# Interface mutations in a minibinder against MsrB

The target is peptide methionine sulfoxide reductase MsrB from Bacteroidota.

Target sequence: MKLYKQLLVLPAIAFSFIACMQANKSEKVITEAKSTMQEQPVLSLTDTSLKKVIKTDAEWKKVLTANEYSVLREKGTERPFQNEFNGNHKKGHYFCAACKLPLFSSEAKFESGTGWPSFYAPINKNRVKEVVDKSMGMVRGEIVCARCDGHLGHLFDDGPRPTGLRYCMNSAAMLFQESK

Starting minibinder: MSAAEEEVRLLFEAVAVATDPEIDALVRRFAREHGYTLEEARRLVRRVRASVRYVRRTGVLRFGMP

Backbone model:
């Protein structure tokens, strides 16, 4: 019986070497799966059939980065100027970072001087929802993703033509896909 | 409240009580304390000043964090 346990330990040493190789494989696979999940295909620009995405906060924490979760789920705000898309002038489309719904076109992006990316309209008005926000002693229009209810930013009426509106968005709530 | 929300809130409070001669010093202090360039701080302070004046006149805020 002790010899049998020693023979199992010898395969366990070779198994530890194999497990080290498998751990490296598993770590690589986990990393690749994580990258694949983070880079999941965005939804079609023309798809107007919105299937709701409902997850718990714990579930969202597993699939969002800390910065994404802080904005999309905790309604946090990024620093002005020091965010990814404030200075983005590339042609393309912006998508919800959580559920991949297309939200804004670069065609509607303008310089607001606030330090946050700003749009005068969404791709379609059904892509976002406006929620009355009375926090901070003022009335604002909170803008959430119509598919997952993730916090995106706020709406103001100081925007340019044609709408007069300013959708003031957090970069961490969005992904960008450049058009060609 | 995030750190960025606190920064902007503190800037609104500082701008609301600053006199015109004090604005340039406020811009430089805000840039130094929060790691902005002078140009970034100047643009933000100008935008906040316009919003403070508008709110005082109308009761309507025309600046806001996302």
């Amino acid at each position: 019986m002790k010899l049998y346990k020693q023979l199992l330990v010898l395969p366990a040493i070779a198994f530890s070497f194999i497990a080290c190789m498998q751990a490296n494989k598993s770590e690589k696979v986990i990393t690749e799966a994580k990258s694949t999940m983070q880079e999941q295909p965005v939804l079609s620009l023309t798809d107007t059939s919105l299937k709701k995405v409902i997850k718990t906060d714990a579930e969202w924490k597993k699939v969002l980065t800390a910065n994404e979760y802080s904005v999309l789920r905790e309604k946090g705000t990024e620093r002005p100027f020091q965010n990814e898309f404030n200075g983005n002038h590339k042609k393309g489309h912006y998508f919800c970072a959580a559920c991949k719904l297309p939200l804004f076109s670069s065609e509607a992006k303008f310089e607001s001087g606030t330090g946050w990316p700003s749009f005068y309209a969404p791709i379609n008005k059904n892509r976002v929802k406006e929620v009355v926000d009375k926090s901070m002693g003022m009335v604002r229009g909170e803008i959430v993703c119509a598919r997952c209810d993730g916090h995106l930013g706020h709406l103001f009426d100081d925007g340019p033509r044609p709408t007069g509106l300013r959708y003031c968005m957090n970069s961490a709530a969005m992904l960008f896909q450049e058009s060609k | 409240m995030s750190a960025a929300e606190e920064e902007v809130r503190l800037l609104f409070e500082a701008v609301a009580v600053a006199t015109d001669p004090e604005i340039d010093a406020l811009v430089r202090r805000f840039a130094r304390e929060h790691g902005y360039t002078l140009e970034e701080a100047r643009r933000l302070v100008r935008r906040v000043r316009a919003s403070v004046r508008y709110v005082r006149r109308t009761g309507v805020l025309r600046f806001g964090m996302p």

All structures and binding outcomes here are a model's predictions, and none comes from an experiment.

## Candidate 1: Gln5, Trp40, Met61

The binder takes glutamine in place of Glu5, tryptophan in place of Glu40 and methionine in place of Leu61. The originals touch target Thr77, Phe81 and Met138, respectively. By the model, this candidate is less likely to bind than the start, which remains the incumbent. No reliable pose emerges to show why.

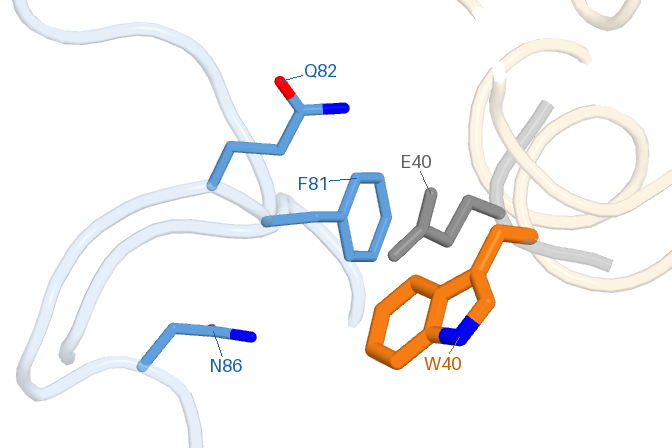
Tryptophan (orange) in place of Glu40 (gray), overlaid on the incumbent's pose, with target Phe81, Gln82 and Asn86 (blue). In every panel, a dashed line is a polar contact in that particular model; the text counts only contacts that most of the models share.

## Candidate 2: Trp40, His65

Tryptophan in place of Glu40, beside target Phe81, accompanies histidine in place of Met65, which rests on target Thr77 and Trp116. The model finds binding less likely. Placement is uncertain, but polar histidine may suit the tryptophan surface poorly.

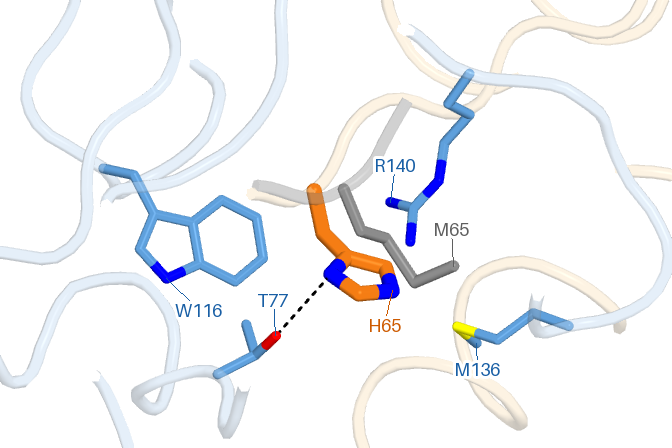
Histidine in place of Met65, with target Thr77, Trp116 and Met136.

## Candidate 3: Glu35, Asn62

The mutations are glutamate in place of Gly35, whose backbone hydrogen-bonds to target Gln82, and asparagine in place of Arg62, which salt-bridges target Asp157. Predicted binding is about as likely as before, so the incumbent stays. In a shifted pose, Glu35 only grazes Gln82 and Asn62 meets target Phe156. Gains and losses may cancel.

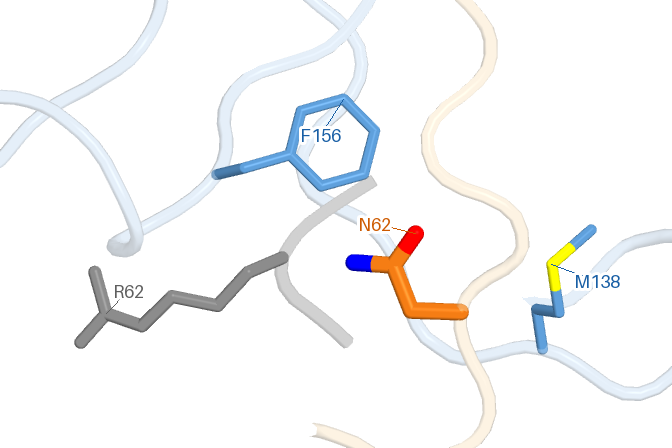
Asparagine in place of Arg62, overlaid in the new pose, with target Met138 and Phe156.

## Candidate 4: Met4, Asp62

Methionine in place of Ala4 enlarges a residue lying against target Glu78 and Arg79, while aspartate in place of Arg62 reverses the charge facing target Asp157. This pair is less likely to bind, by the model. With no dependable pose, crowding and repulsion are only possibilities.

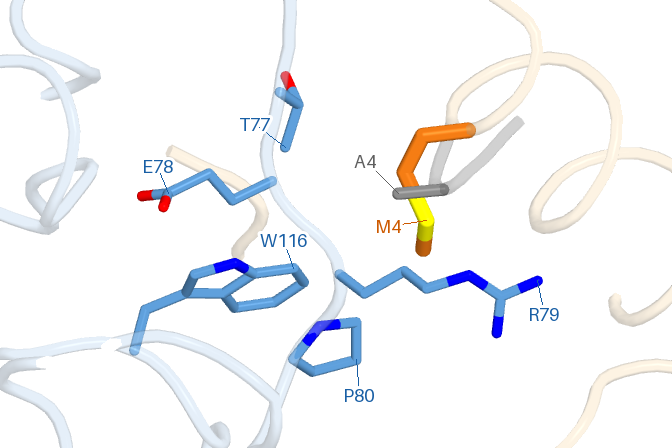
Methionine in place of Ala4, with target Thr77, Glu78 and Arg79.

## Candidate 5: Asp34, Ser66

Aspartate in place of His34 comes with serine in place of Pro66. The histidine's backbone bonds to target Arg79, and the proline nestles among target Thr77, Trp116, Cys168, Met169 and Asn170. The modelled chance of binding falls. The pose is unresolved, though serine plausibly fills that pocket less well.

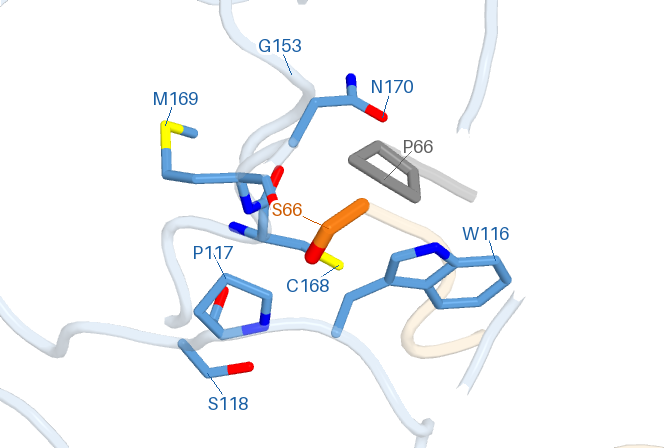
Serine in place of Pro66, overlaid on the incumbent's pose, with target Trp116, Cys168 and Met169.

## Candidate 6: Trp40, Tyr62

Here tryptophan in place of Glu40 joins tyrosine in place of Arg62, changing the partners of target Phe81 and Asp157. Binding becomes less likely in the model, which cannot place the binder reliably. Every Trp40 candidate has lost ground, but none tests it alone.

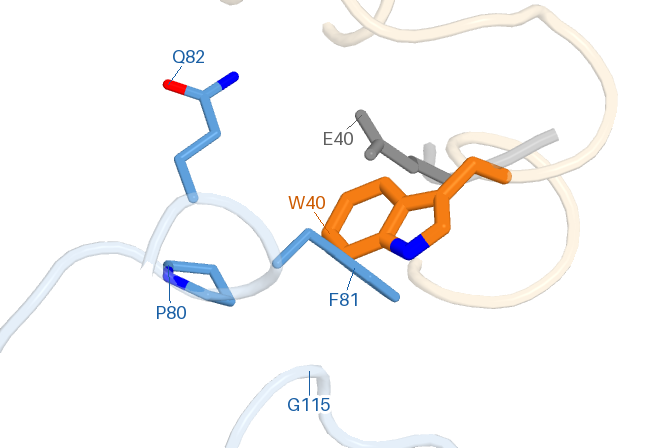
Tryptophan in place of Glu40, overlaid on the incumbent's pose, with target Pro80, Phe81 and Gln82.

## Candidate 7: Asp40, Asp62, Asp66

Aspartate goes in place of Glu40, Arg62 and Pro66, which contact target Phe81, Asp157 and the Trp116 pocket, respectively. The result is less likely to bind, by the model. Its geometry is uncertain, but burying a carboxylate in the proline's pocket could be costly.

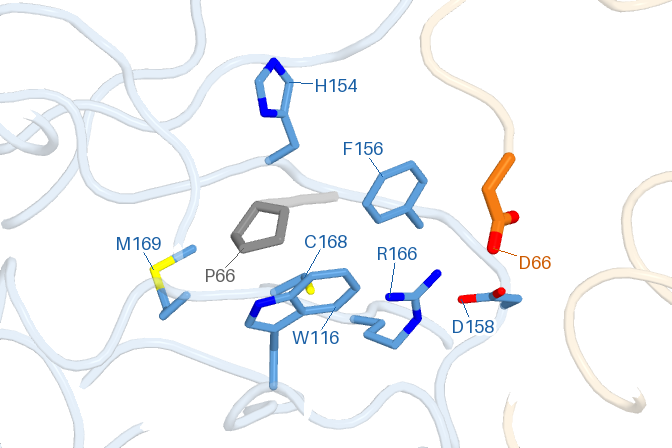
Aspartate in place of Pro66, overlaid on the incumbent's pose, with target Trp116, His154 and Cys168.

## Candidate 8: Phe61, Ser63

The binder's tail receives phenylalanine in place of Leu61, which touches target Met138, and serine in place of Phe63, which touches target Trp116. The model rates binding less likely and settles on no firm pose. Serine may offer too little nonpolar surface.

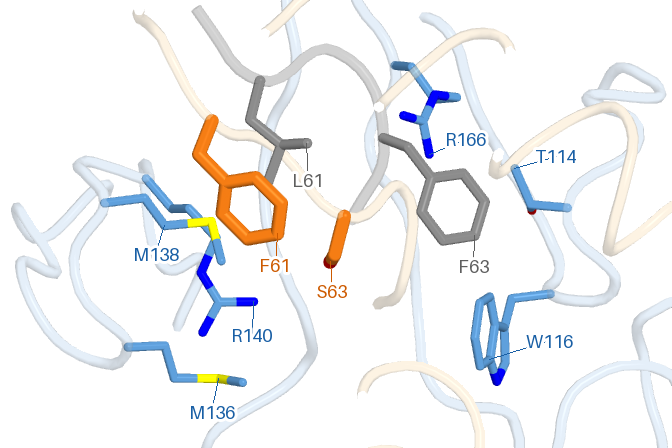
Phenylalanine and serine in place of Leu61 and Phe63, overlaid on the incumbent's pose, with target Trp116 and Met138.

## Candidate 9: Asn43, Ile61

Asparagine in place of Arg43 alters a residue that just brushes target Phe81 and Gly113. Isoleucine in place of Leu61 moves a side-chain branch beside target Met138. Predicted likelihood of binding drops, with no trustworthy contacts to explain it.

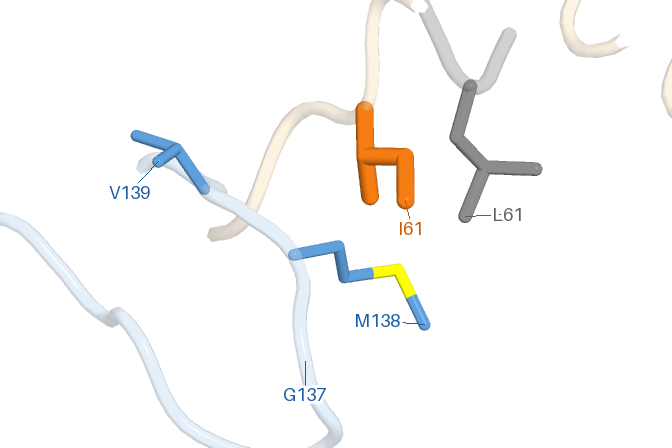
Isoleucine in place of Leu61, overlaid on the incumbent's pose, with target Gly137, Met138 and Val139.

## Candidate 10: Glu34, Leu63

This candidate has glutamate in place of His34, a backbone partner of target Arg79, and leucine in place of Phe63, a neighbour of target Trp116. It is less likely to bind, the model says. The pose is doubtful, and the two effects cannot be separated.

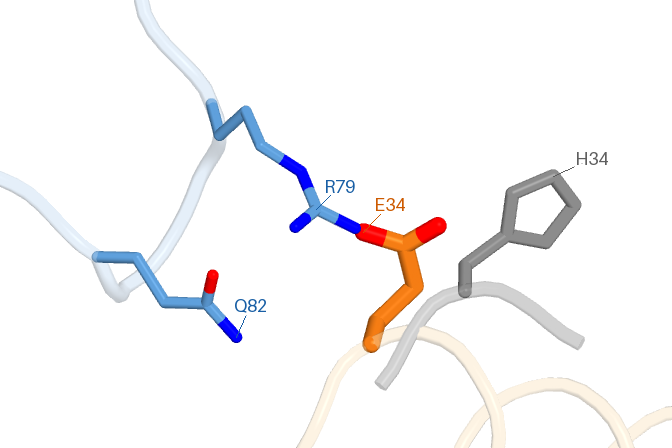
Glutamate in place of His34, overlaid on the incumbent's pose, with target Arg79 and Gln82.

## Candidate 11: Lys47, Glu62

Lysine in place of Arg47 and glutamate in place of Arg62 change the residues salt-bridged to target Asp158 and Asp157. By the model, binding is less likely. No clear pose results, but as with aspartate, an acid at position 62 may repel this acidic target loop.

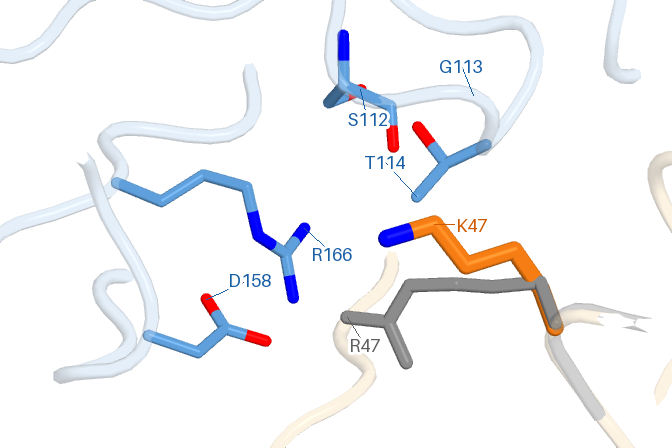
Lysine in place of Arg47, overlaid on the incumbent's pose, with target Thr114, Asp158 and Arg166.

## Candidate 12: Asp7, Glu44

Aspartate in place of Glu7 shortens the salt-bridge partner of target Arg79, and glutamate in place of Leu44 charges a residue lying on target Phe81. The computed odds of binding decline. Placement is unreliable, though either lost reach or lost hydrophobic contact could be responsible.

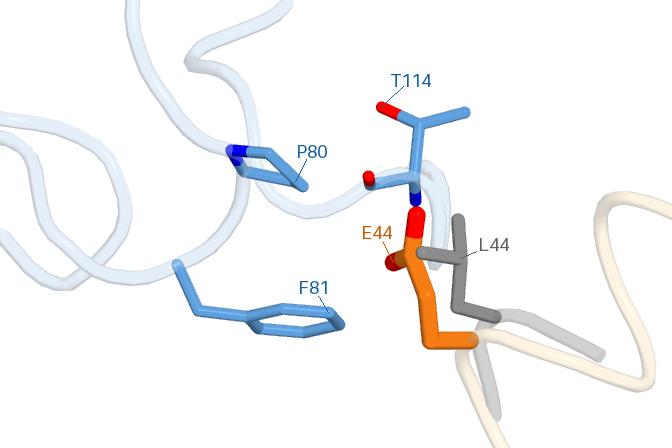
Glutamate in place of Leu44, overlaid on the incumbent's pose, with target Pro80, Phe81 and Thr114.

## Candidate 13: Lys7, Tyr63

With lysine in place of Glu7 and tyrosine in place of Phe63, the partners of target Arg79 and Trp116 change. The model judges this binder less likely to bind and leaves its position uncertain. Lysine may repel the arginine that glutamate attracts.

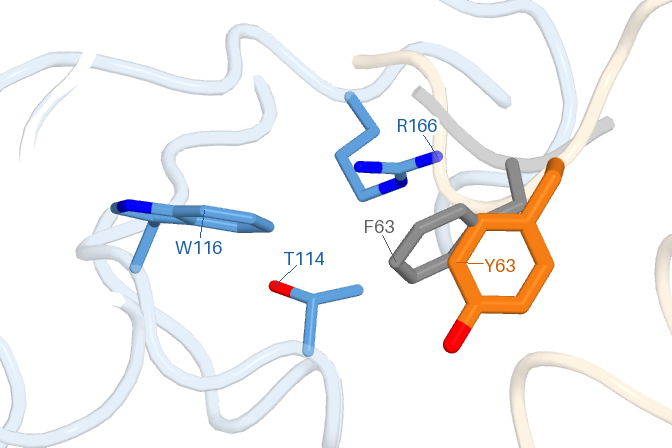
Tyrosine in place of Phe63, overlaid on the incumbent's pose, with target Thr114, Trp116 and Arg166.

## Candidate 14: Asp2, Leu65

Aspartate stands in place of Ser2, which bonds to the backbone of target Thr77, and leucine in place of Met65, which lies on target Thr77 and Trp116. The modelled likelihood of binding is essentially unchanged, and the start remains the incumbent. The pose shifts, but these contacts survive and Leu65 adds target Met136, suggesting that leucine can do methionine's job.

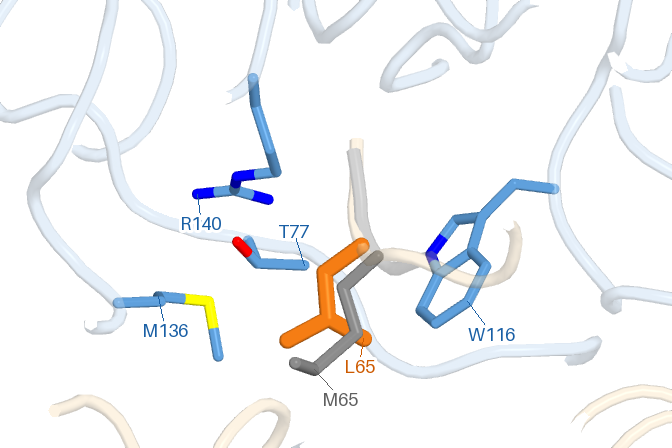
Leucine in place of Met65, overlaid in the new pose, with target Thr77, Trp116 and Met136.

## Candidate 15: Gly4, Glu51, Leu63

The binder gets glycine in place of Ala4, glutamate in place of Ser51 and leucine in place of Phe63. The alanine touches target Glu78 and Arg79, the serine has no consistent partner, and the phenylalanine touches target Trp116. By the model, this candidate is far more likely to bind, and it becomes the incumbent.

In a shifted pose, Gly4 hydrogen-bonds to target Thr77, backbone to backbone. Leu63 meets target Met138, and Glu51 finds no steady contact. Glycine may let the first helix approach more closely, though no mutation is isolated. Leu63 also appears in candidate 10, so its company evidently matters.

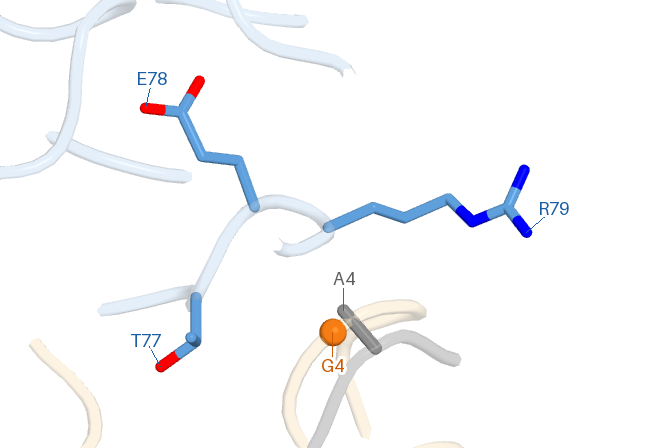
Glycine in place of Ala4, with target Thr77, Glu78 and Arg79.

## Candidate 16: Thr36, Tyr44

Threonine in place of Tyr36 is paired with tyrosine in place of Leu44. Both old residues lie against target Pro80 and Phe81, and Tyr36 also reaches target Gln82. Binding is more likely, by the model, so both mutations carry forward.

Thr36 keeps only Phe81, while Tyr44 holds both of leucine's partners and adds target Thr114. Its larger ring may help by spanning two target loops, although contacts rearrange elsewhere too.

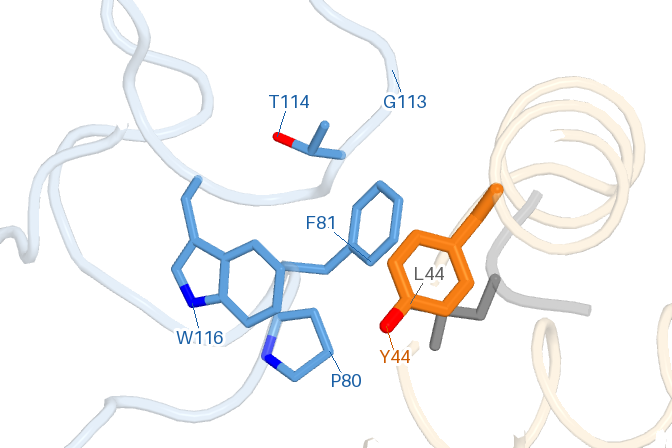
Tyrosine in place of Leu44, with target Pro80, Phe81 and Thr114.

## Candidate 17: Tyr36, Arg50

Tyrosine returns in place of Thr36, which touches target Phe81, alongside arginine in place of Ala50, which has no stable target contact. The model makes binding far less likely, and the incumbent stands.

Tyr36 contacts the target from Arg79 through Gln82, while Arg50 merely skims target Ser112. These contacts do not explain so large a drop.

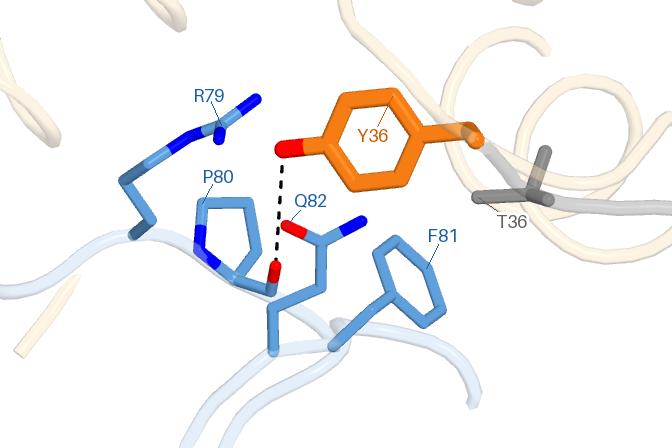
Tyrosine in place of Thr36, overlaid in the new pose, with target Arg79, Pro80, Phe81 and Gln82.

## Candidate 18: Tyr36, Tyr47

Tyrosine goes in place of both Thr36, beside target Phe81, and Arg47. That arginine contacts target Ser112 through Thr114 and salt-bridges target Asp158, but sits near the like charge of target Arg166. This combination is more likely to bind, by the model, and takes over as incumbent.

Tyr36 hydrogen-bonds to target Arg79, and Tyr47 lies against target Thr114 and Trp116. Aromatic contact and relief from repulsion may outweigh the lost bridge. Since candidate 17 shares Tyr36, the gap between the two traces to positions 47 and 50.

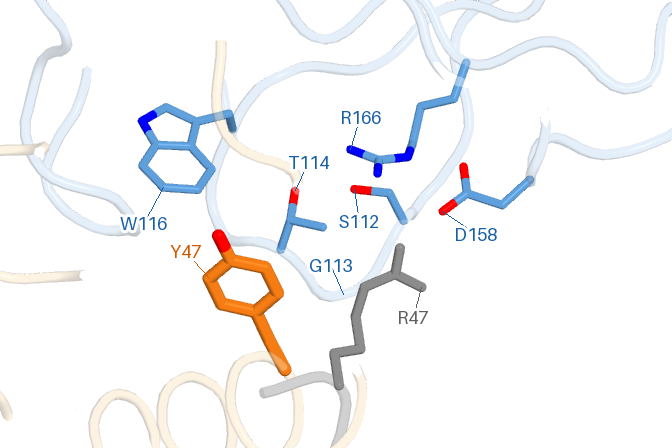
Tyrosine in place of Arg47, with target Thr114, Trp116, Asp158 and Arg166.

## The resulting design

Candidate 18 is the best overall, with a confidently modelled interface, and is predicted to be far more likely to bind than the start. It carries Gly4, Tyr44, Tyr47, Glu51 and Leu63, with the original Tyr36 restored.

Final sequence: MSAGEEEVRLLFEAVAVATDPEIDALVRRFAREHGYTLEEARRYVRYVRAEVRYVRRTGVLRLGMP

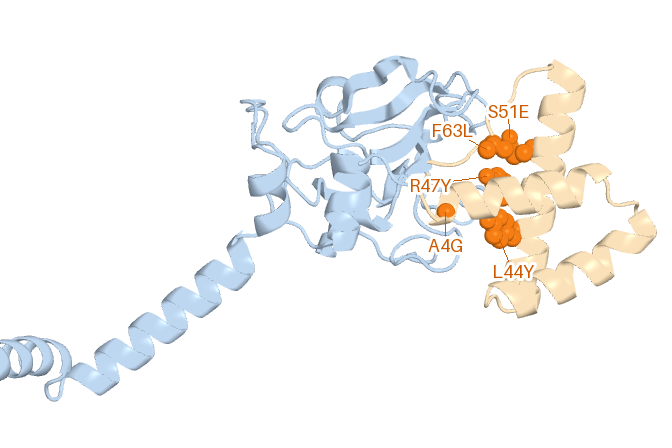
The final complex, with the target pale blue, the binder pale orange and side chains that differ from the start as orange spheres.

## What MsrB wants from a binder

The predictions favor a nonpolar tail: Pro66 in the target pocket around Trp116 and Cys168, methionine or leucine at binder position 65, and leucines at 61 and 63 against target Met138.

Along the target loop from Thr77 to Gln82, they favor glycine at binder position 4, glutamate at 7 to pair with target Arg79, and backbone hydrogen bonds from 34 and 35. Position 36 accepts tyrosine or threonine, depending on context. Tyrosines at 44 and 47 cover target Pro80, Phe81, Thr114 and Trp116.

Disfavored candidates carry acids at binder positions 34, 44 or 62, polar replacements at 63, 65 or 66, tryptophan at 40, or arginine at 50. Mutations always come in groups here, so each single-position preference is an inference.